# Reading an antibody interface with MutS

The starting design is an antibody Fv that sits across a strand and the neighbouring loops of the DNA mismatch repair protein MutS from Eubacteriales. Every structure and binding outcome here comes from computation, not experiment.

The target sequence: MLQNPRKTTVEINLHGLTTADAKRKLEQFLSRLPASVTEVIVIHGYHGGQALGNMVRQRLKHPRIRAKILCLNPGETRLLLSPPARPHSK

The starting design: VH: QVQLLESGAELARPGASVKLSCKASGYSSTYYEMQWVRQRPGQGLEWIGAIIPLSGSARYSQKFKGKATLTADTSSSTASMQLSSLASEDSAVYYCARLDGTRNYWGQGTSVTVSS VL: DIQMTQSPSSLSASLGGKVTITCKANQDISGYLAWYQHKPGKGPRLLIYYTSNLKSGISSRFSGSGSGRDYSFSISNLEPEDAATYYCLQLSSPTSTFGGGTKLEIK

Numbering runs sequentially along each chain. Binder residues carry VH or VL, and all others belong to the target. VH covers Ile69, Leu70 and Leu80, while VL meets Tyr46, His47 and the loop from Leu72 to Gly75. Each candidate is built on, and compared with, the best design so far: the baseline.

## Tyrosine in place of VH Arg59, proline in place of VH Gly101

VH Arg59 lies near the like-charged Arg78, and VH Gly101 grazes Cys71 and Leu72. How do these swaps change predicted affinity?

It falls sharply, and no reliable binding pose emerges. Proline may distort the loop, though neither swap is tested alone.

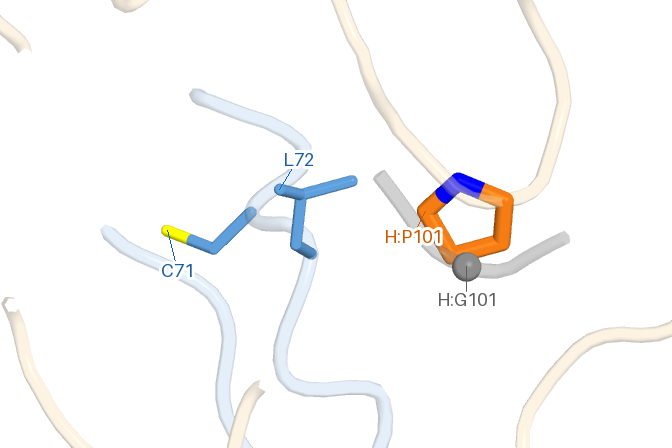
Proline in place of VH Gly101, with the old residue gray, the new one orange, and target Cys71 and Leu72 blue. These views use one predicted model apiece and draw its polar contacts as dashes; the text goes by what most predictions agree on, which may be fewer bonds.

## Tyrosine in place of VH Asp100, serine in place of VL Leu91

VH Asp100 rests on Leu70, while VL Leu91 touches Leu72 and Asn73, its backbone hydrogen-bonding to the latter. Would this candidate bind better or worse?

Better, the prediction says, and it becomes the baseline. Serine keeps leucine's contacts and tyrosine adds Cys71. VH Glu33 gains a salt bridge to Arg78, and backbone hydrogen bonds link VH Tyr31 to Leu70 and VH Leu54 to Arg66. Perhaps the whole Fv settles more snugly.

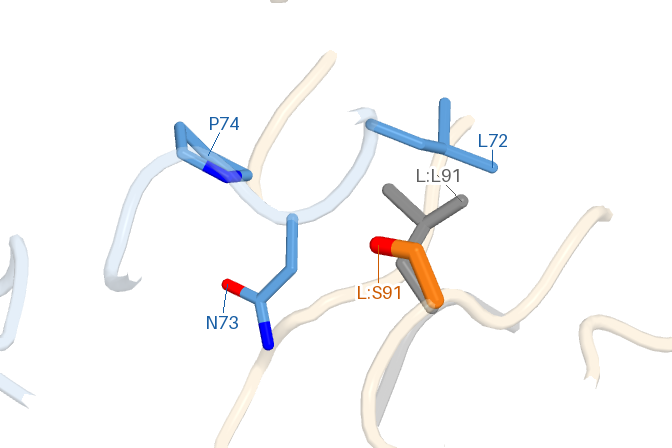
Serine in place of VL Leu91, beside Leu72, Asn73 and Pro74.

## Valine in place of VH Ile52, leucine in place of VL Tyr50

VH Ile52 meets Ile69, and VL Tyr50 lies against Tyr46 and His47. Might these smaller residues make a worse binder or a better one?

Worse, as modelled. The contacts survive, and leucine even adds Pro74, so contacts alone don't explain the drop.

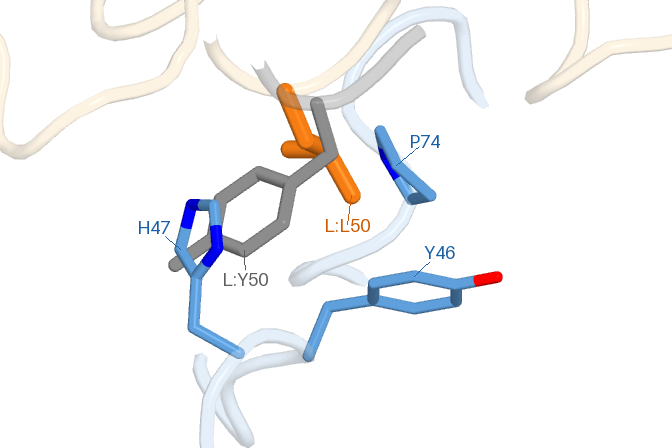
Leucine in place of VL Tyr50, near Tyr46, His47 and Pro74.

## Leucine in place of VH Glu33, arginine in place of VH Tyr100, threonine in place of VL Ser91

The glutamate pairs with Arg78, the tyrosine covers Leu70 and Cys71, and the serine meets Leu72 and Asn73. What happens to predicted affinity?

It plunges, leaving no trustworthy pose. Leucine cannot form the salt bridge, but any of the three could be responsible.

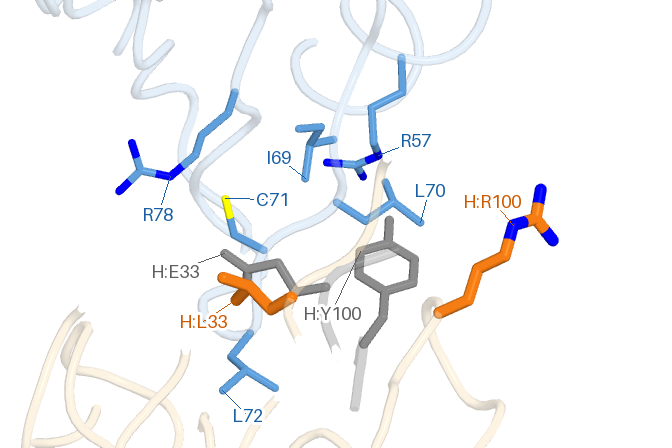
Leucine in place of VH Glu33 and arginine in place of VH Tyr100, with Leu70, Cys71 and Arg78.

## Valine in place of VH Leu54, threonine in place of VH Ser55

Both old residues touch Leu80, and the leucine also contacts Arg66. Would binding be better or worse than the baseline's?

It is predicted to be worse. Threonine keeps Leu80, but valine only skims its neighbours, probably because it is shorter. The Arg78 salt bridge also goes.

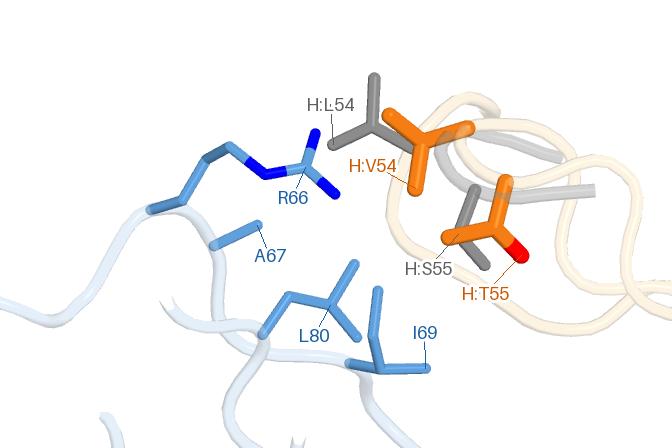
Valine in place of VH Leu54 and threonine in place of VH Ser55, near Arg66, Ile69 and Leu80.

## Glycine in place of VL Tyr32, arginine in place of VL Tyr49

VL Tyr32 spans Asn73, Pro74 and Gly75, and VL Tyr49 leans on Tyr46. Would replacing both rings hurt or help?

It hurts predicted binding. Glycine gives up the loop, arginine finds no lasting partner, and VL Ser91 loses its packing with Asn73. Lost aromatic surface is the likely cost.

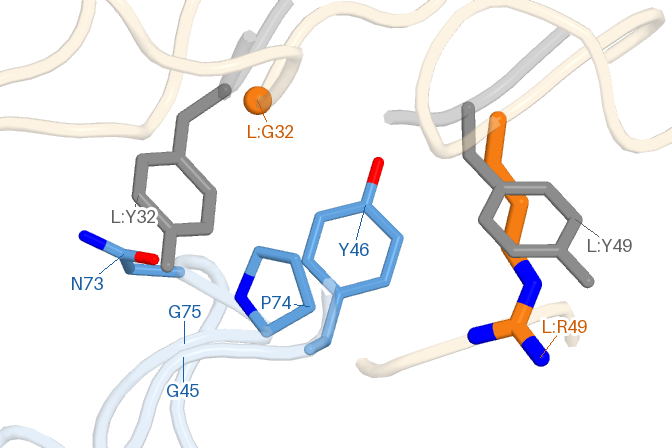
Glycine in place of VL Tyr32 and arginine in place of VL Tyr49, with Tyr46, Asn73 and Pro74.

## Aspartate in place of both VH Tyr31 and VH Tyr100

VH Tyr31 touches Ala67 and bonds backbone to backbone with Leu70, while VH Tyr100 covers Leu70 and Cys71. Which way does predicted affinity move?

It rises, and both swaps are kept. Yet VH Asp31 only brushes the strand, VH Asp100 retains just Leu70, and the Arg78 salt bridge disappears. The contacts don't explain the gain, though negative charge may suit a surface bearing Arg66 and Lys68.

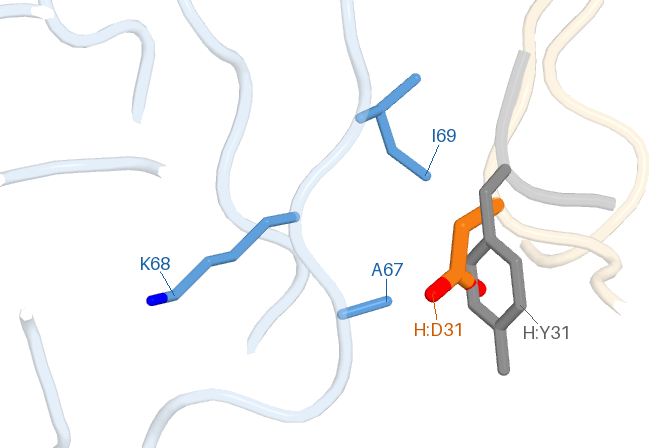
Aspartate in place of VH Tyr31, beside Ala67, Lys68 and Ile69.

## Isoleucine in place of VH Leu99, glycine in place of VL Ser91, proline in place of VL Ser92

VL Ser91 sits against Leu72 and Asn73, which VH Leu99 and VL Ser92 respectively graze. Would this candidate bind better or worse?

Far worse by prediction, with no dependable pose. Adjacent glycine and proline might reshape the backbone that hydrogen-bonds to Asn73.

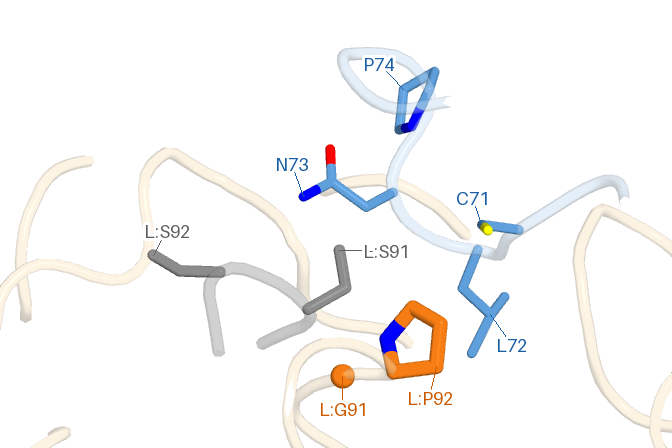
Glycine in place of VL Ser91 and proline in place of VL Ser92, near Leu72 and Asn73.

## Alanine in place of VH Ser57, arginine in place of VL Tyr50

The serine hardly reaches Glu39, whereas the tyrosine presses against Tyr46 and His47. Should we expect a worse binder or a better one?

A much worse one, as computed. Alanine makes no stable contact, arginine trades His47 for Pro74, and VL Tyr49 loses Tyr46. As with leucine earlier, this patch seems to prefer a ring.

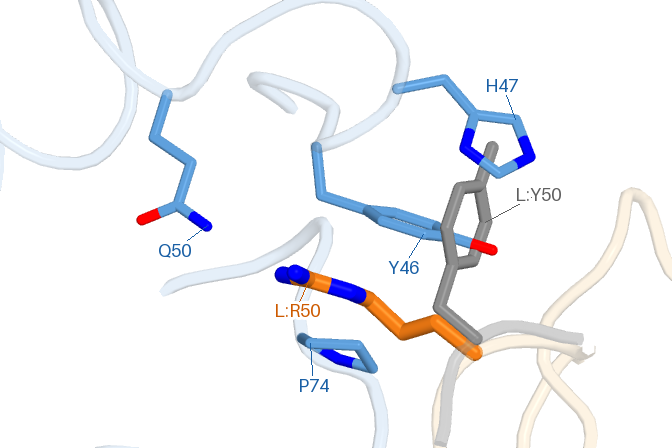
Arginine in place of VL Tyr50, with Tyr46, His47 and Pro74.

## Valine in place of VH Asp100, aspartate in place of VH Asn104, alanine in place of VL Ser96

VH Asp100 rests on Leu70, VH Asn104 has no regular target partner, and VL Ser96 grazes Leu72. How does predicted affinity respond?

It rises, and all three swaps enter the baseline. Their contacts are unchanged, but VH Glu33 gains hydrogen bonds to the backbones of Leu70 and Leu72. Valine plausibly suits nonpolar Leu70 better than a charge does, although its share isn't isolated.

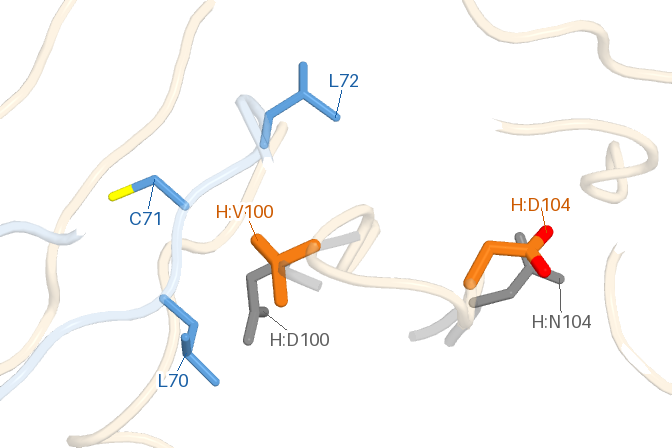
Valine in place of VH Asp100 and aspartate in place of VH Asn104, with Leu70, Cys71 and Leu72.

## Threonine in place of VH Ser28, glycine in place of VL Ser92

VH Ser28 makes no lasting target contact, and VL Ser92 just reaches Asn73. Would binding be better or worse?

Neither: predicted binding is about the same, so the baseline stays. Both new residues remain similarly peripheral, which probably explains it.

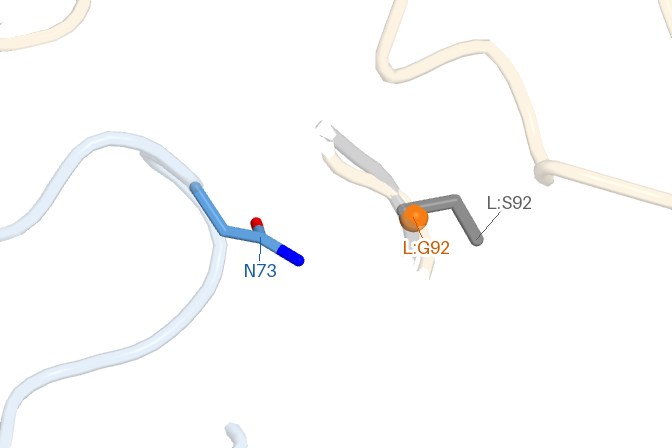
Glycine in place of VL Ser92, near Asn73.

## Phenylalanine in place of VH Ser29, asparagine in place of VL Ser30

Neither serine consistently touches the target. Might larger side chains weaken binding or strengthen it?

The prediction shows little difference, and the baseline stands. Neither newcomer engages the target. VH Ser55 loses its backbone hydrogen bond to Lys7, apparently at little cost.

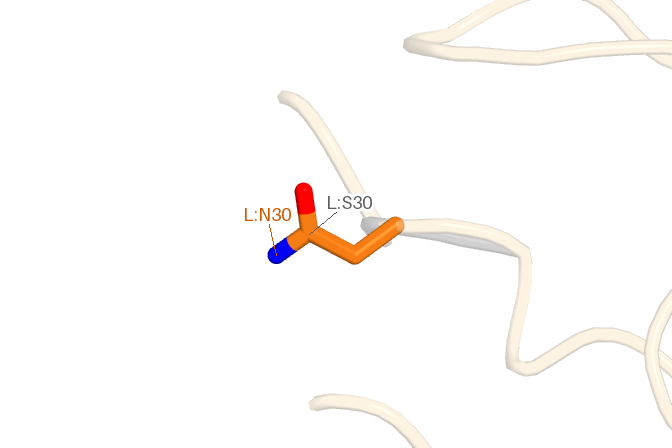
Asparagine in place of VL Ser30, with no target residue close enough to draw.

## Tyrosine in place of VH Leu99, glutamate in place of VL Tyr50, isoleucine in place of VL Leu89

VL Leu89 contacts Leu72, which VH Leu99 only grazes. VL Tyr50 lies against Tyr46 and now hydrogen-bonds to His47. What becomes of predicted affinity?

It drops steeply, with no convincing pose. Losing the ring or crowding Leu72 could each contribute.

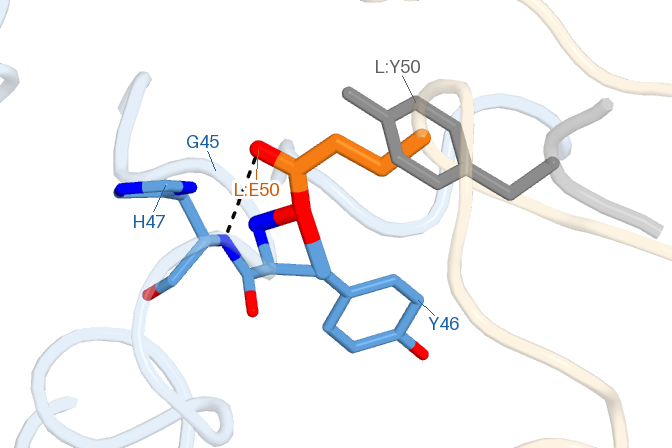
Glutamate in place of VL Tyr50, beside Gly45, Tyr46 and His47.

## Tyrosine in place of VH Glu33, tryptophan in place of VH Ser57, asparagine in place of VL Tyr32

VH Glu33 engages Leu70 through Leu72, VH Ser57 touches Lys7, and VL Tyr32 covers Asn73 through Gly75. Would this candidate bind better or worse?

Far worse, as modelled, and its placement is uncertain. The two new rings may be too bulky, and asparagine may cover too little.

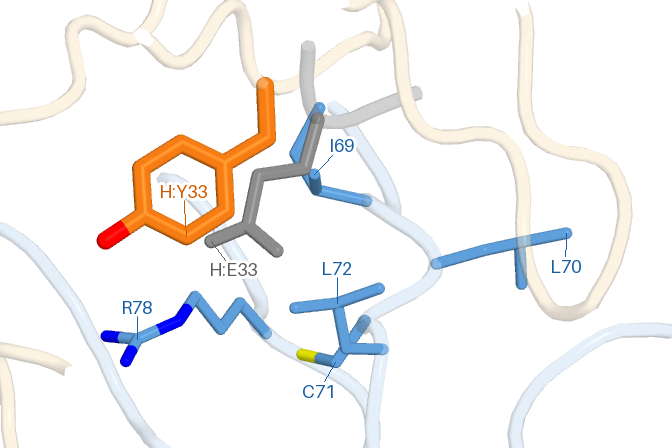
Tyrosine in place of VH Glu33, with Leu70, Cys71, Leu72 and Arg78.

## Isoleucine in place of VH Val100, serine in place of VL Leu89, aspartate in place of VL Ser91

The valine meets Leu70, and both VL residues touch Leu72. Would these swaps hurt or help?

They hurt predicted binding. Isoleucine keeps Leu70 and aspartate keeps the backbone bond to Asn73, but the new serine loses Leu72. That greasy side chain probably fares poorly with less cover and a charged neighbour.

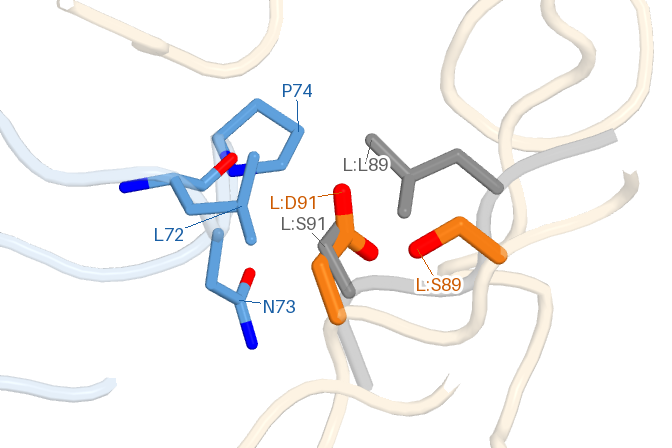
Aspartate in place of VL Ser91 and serine in place of VL Leu89, near Leu72, Asn73 and Pro74.

## Arginine in place of VH Tyr32, valine in place of VH Leu54

The tyrosine rests on Leu70, and the leucine on Arg66 and Leu80. Where does predicted affinity go?

Far down. Arginine still reaches Leu70, but valine again loses packing and the backbone bond to Arg66. Positive charge near this basic surface may add to the damage.

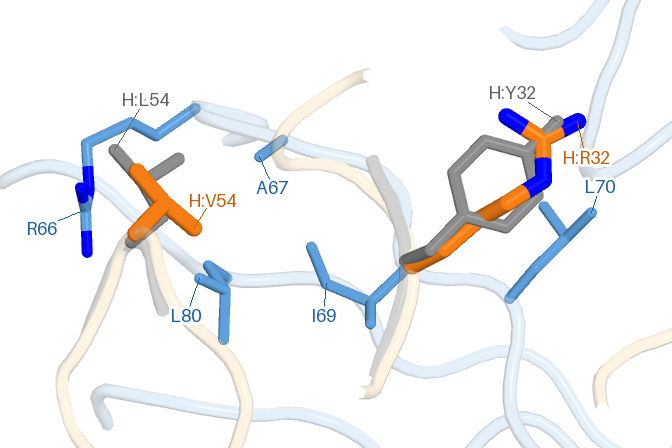
Valine in place of VH Leu54 and arginine in place of VH Tyr32, with Arg66, Leu70 and Leu80.

## Tryptophan in place of VH Asp31, threonine in place of VL Tyr32, tyrosine in place of VL Asn53

VH Asp31 now bonds backbone to backbone with Leu70, VL Tyr32 spans Asn73 through Gly75, and VL Asn53 grazes Tyr46. Would binding be better or worse?

Worse, by prediction. The new rings pick up Ala67 and Tyr46, but threonine holds only Asn73. Lost loop coverage or lost negative charge may outweigh the additions.

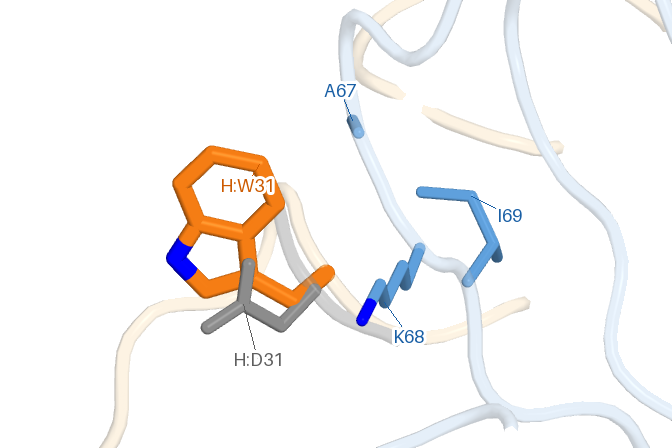
Tryptophan in place of VH Asp31, beside Ala67, Lys68 and Ile69.

## What does this target want?

The best design overall: VH: QVQLLESGAELARPGASVKLSCKASGYSSTDYEMQWVRQRPGQGLEWIGAIIPLSGSARYSQKFKGKATLTADTSSSTASMQLSSLASEDSAVYYCARLVGTRDYWGQGTSVTVSS VL: DIQMTQSPSSLSASLGGKVTITCKANQDISGYLAWYQHKPGKGPRLLIYYTSNLKSGISSRFSGSGSGRDYSFSISNLEPEDAATYYCLQSSSPTATFGGGTKLEIK

It differs from the start by VH Asp31, VH Val100, VH Asp104, VL Ser91 and VL Ala96. Its predicted binding is far better, and confidence in the modelled interface is moderate.

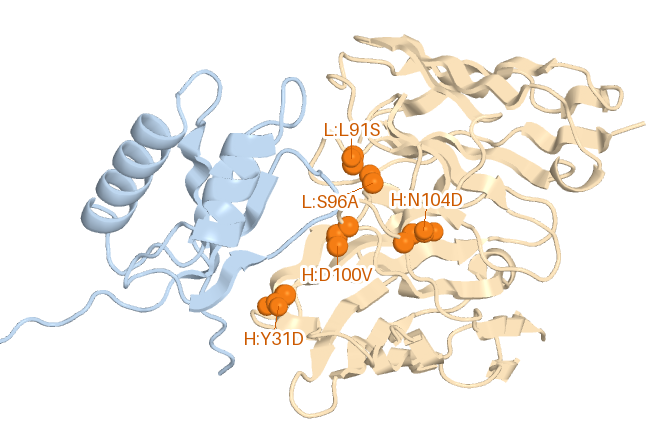
The final complex, with the target pale blue, the binder pale orange and the changed side chains as orange spheres.

Because swaps always come in groups, single-position preferences are inferences. Along the strand and its following loop, the predictions favor hydrogen bonds from VH Asp31 and VH Glu33 to the target's backbone, surrounded by nonpolar packing. VH Tyr32 and VH Val100 cover Leu70, VH Ile52 covers Ile69, and VH Leu54 reaches Arg66 and Leu80.

On the other chain, they favor VL Leu89 and a small, neutral VL Ser91 around Leu72. They also favor rings: VL Tyr32 over Asn73 through Gly75, VL Tyr49 on Tyr46, and VL Tyr50 on Tyr46 and His47.

They disfavor removing those rings, shortening the contacting leucines or isoleucine, and introducing proline or arginine at the interface positions tried.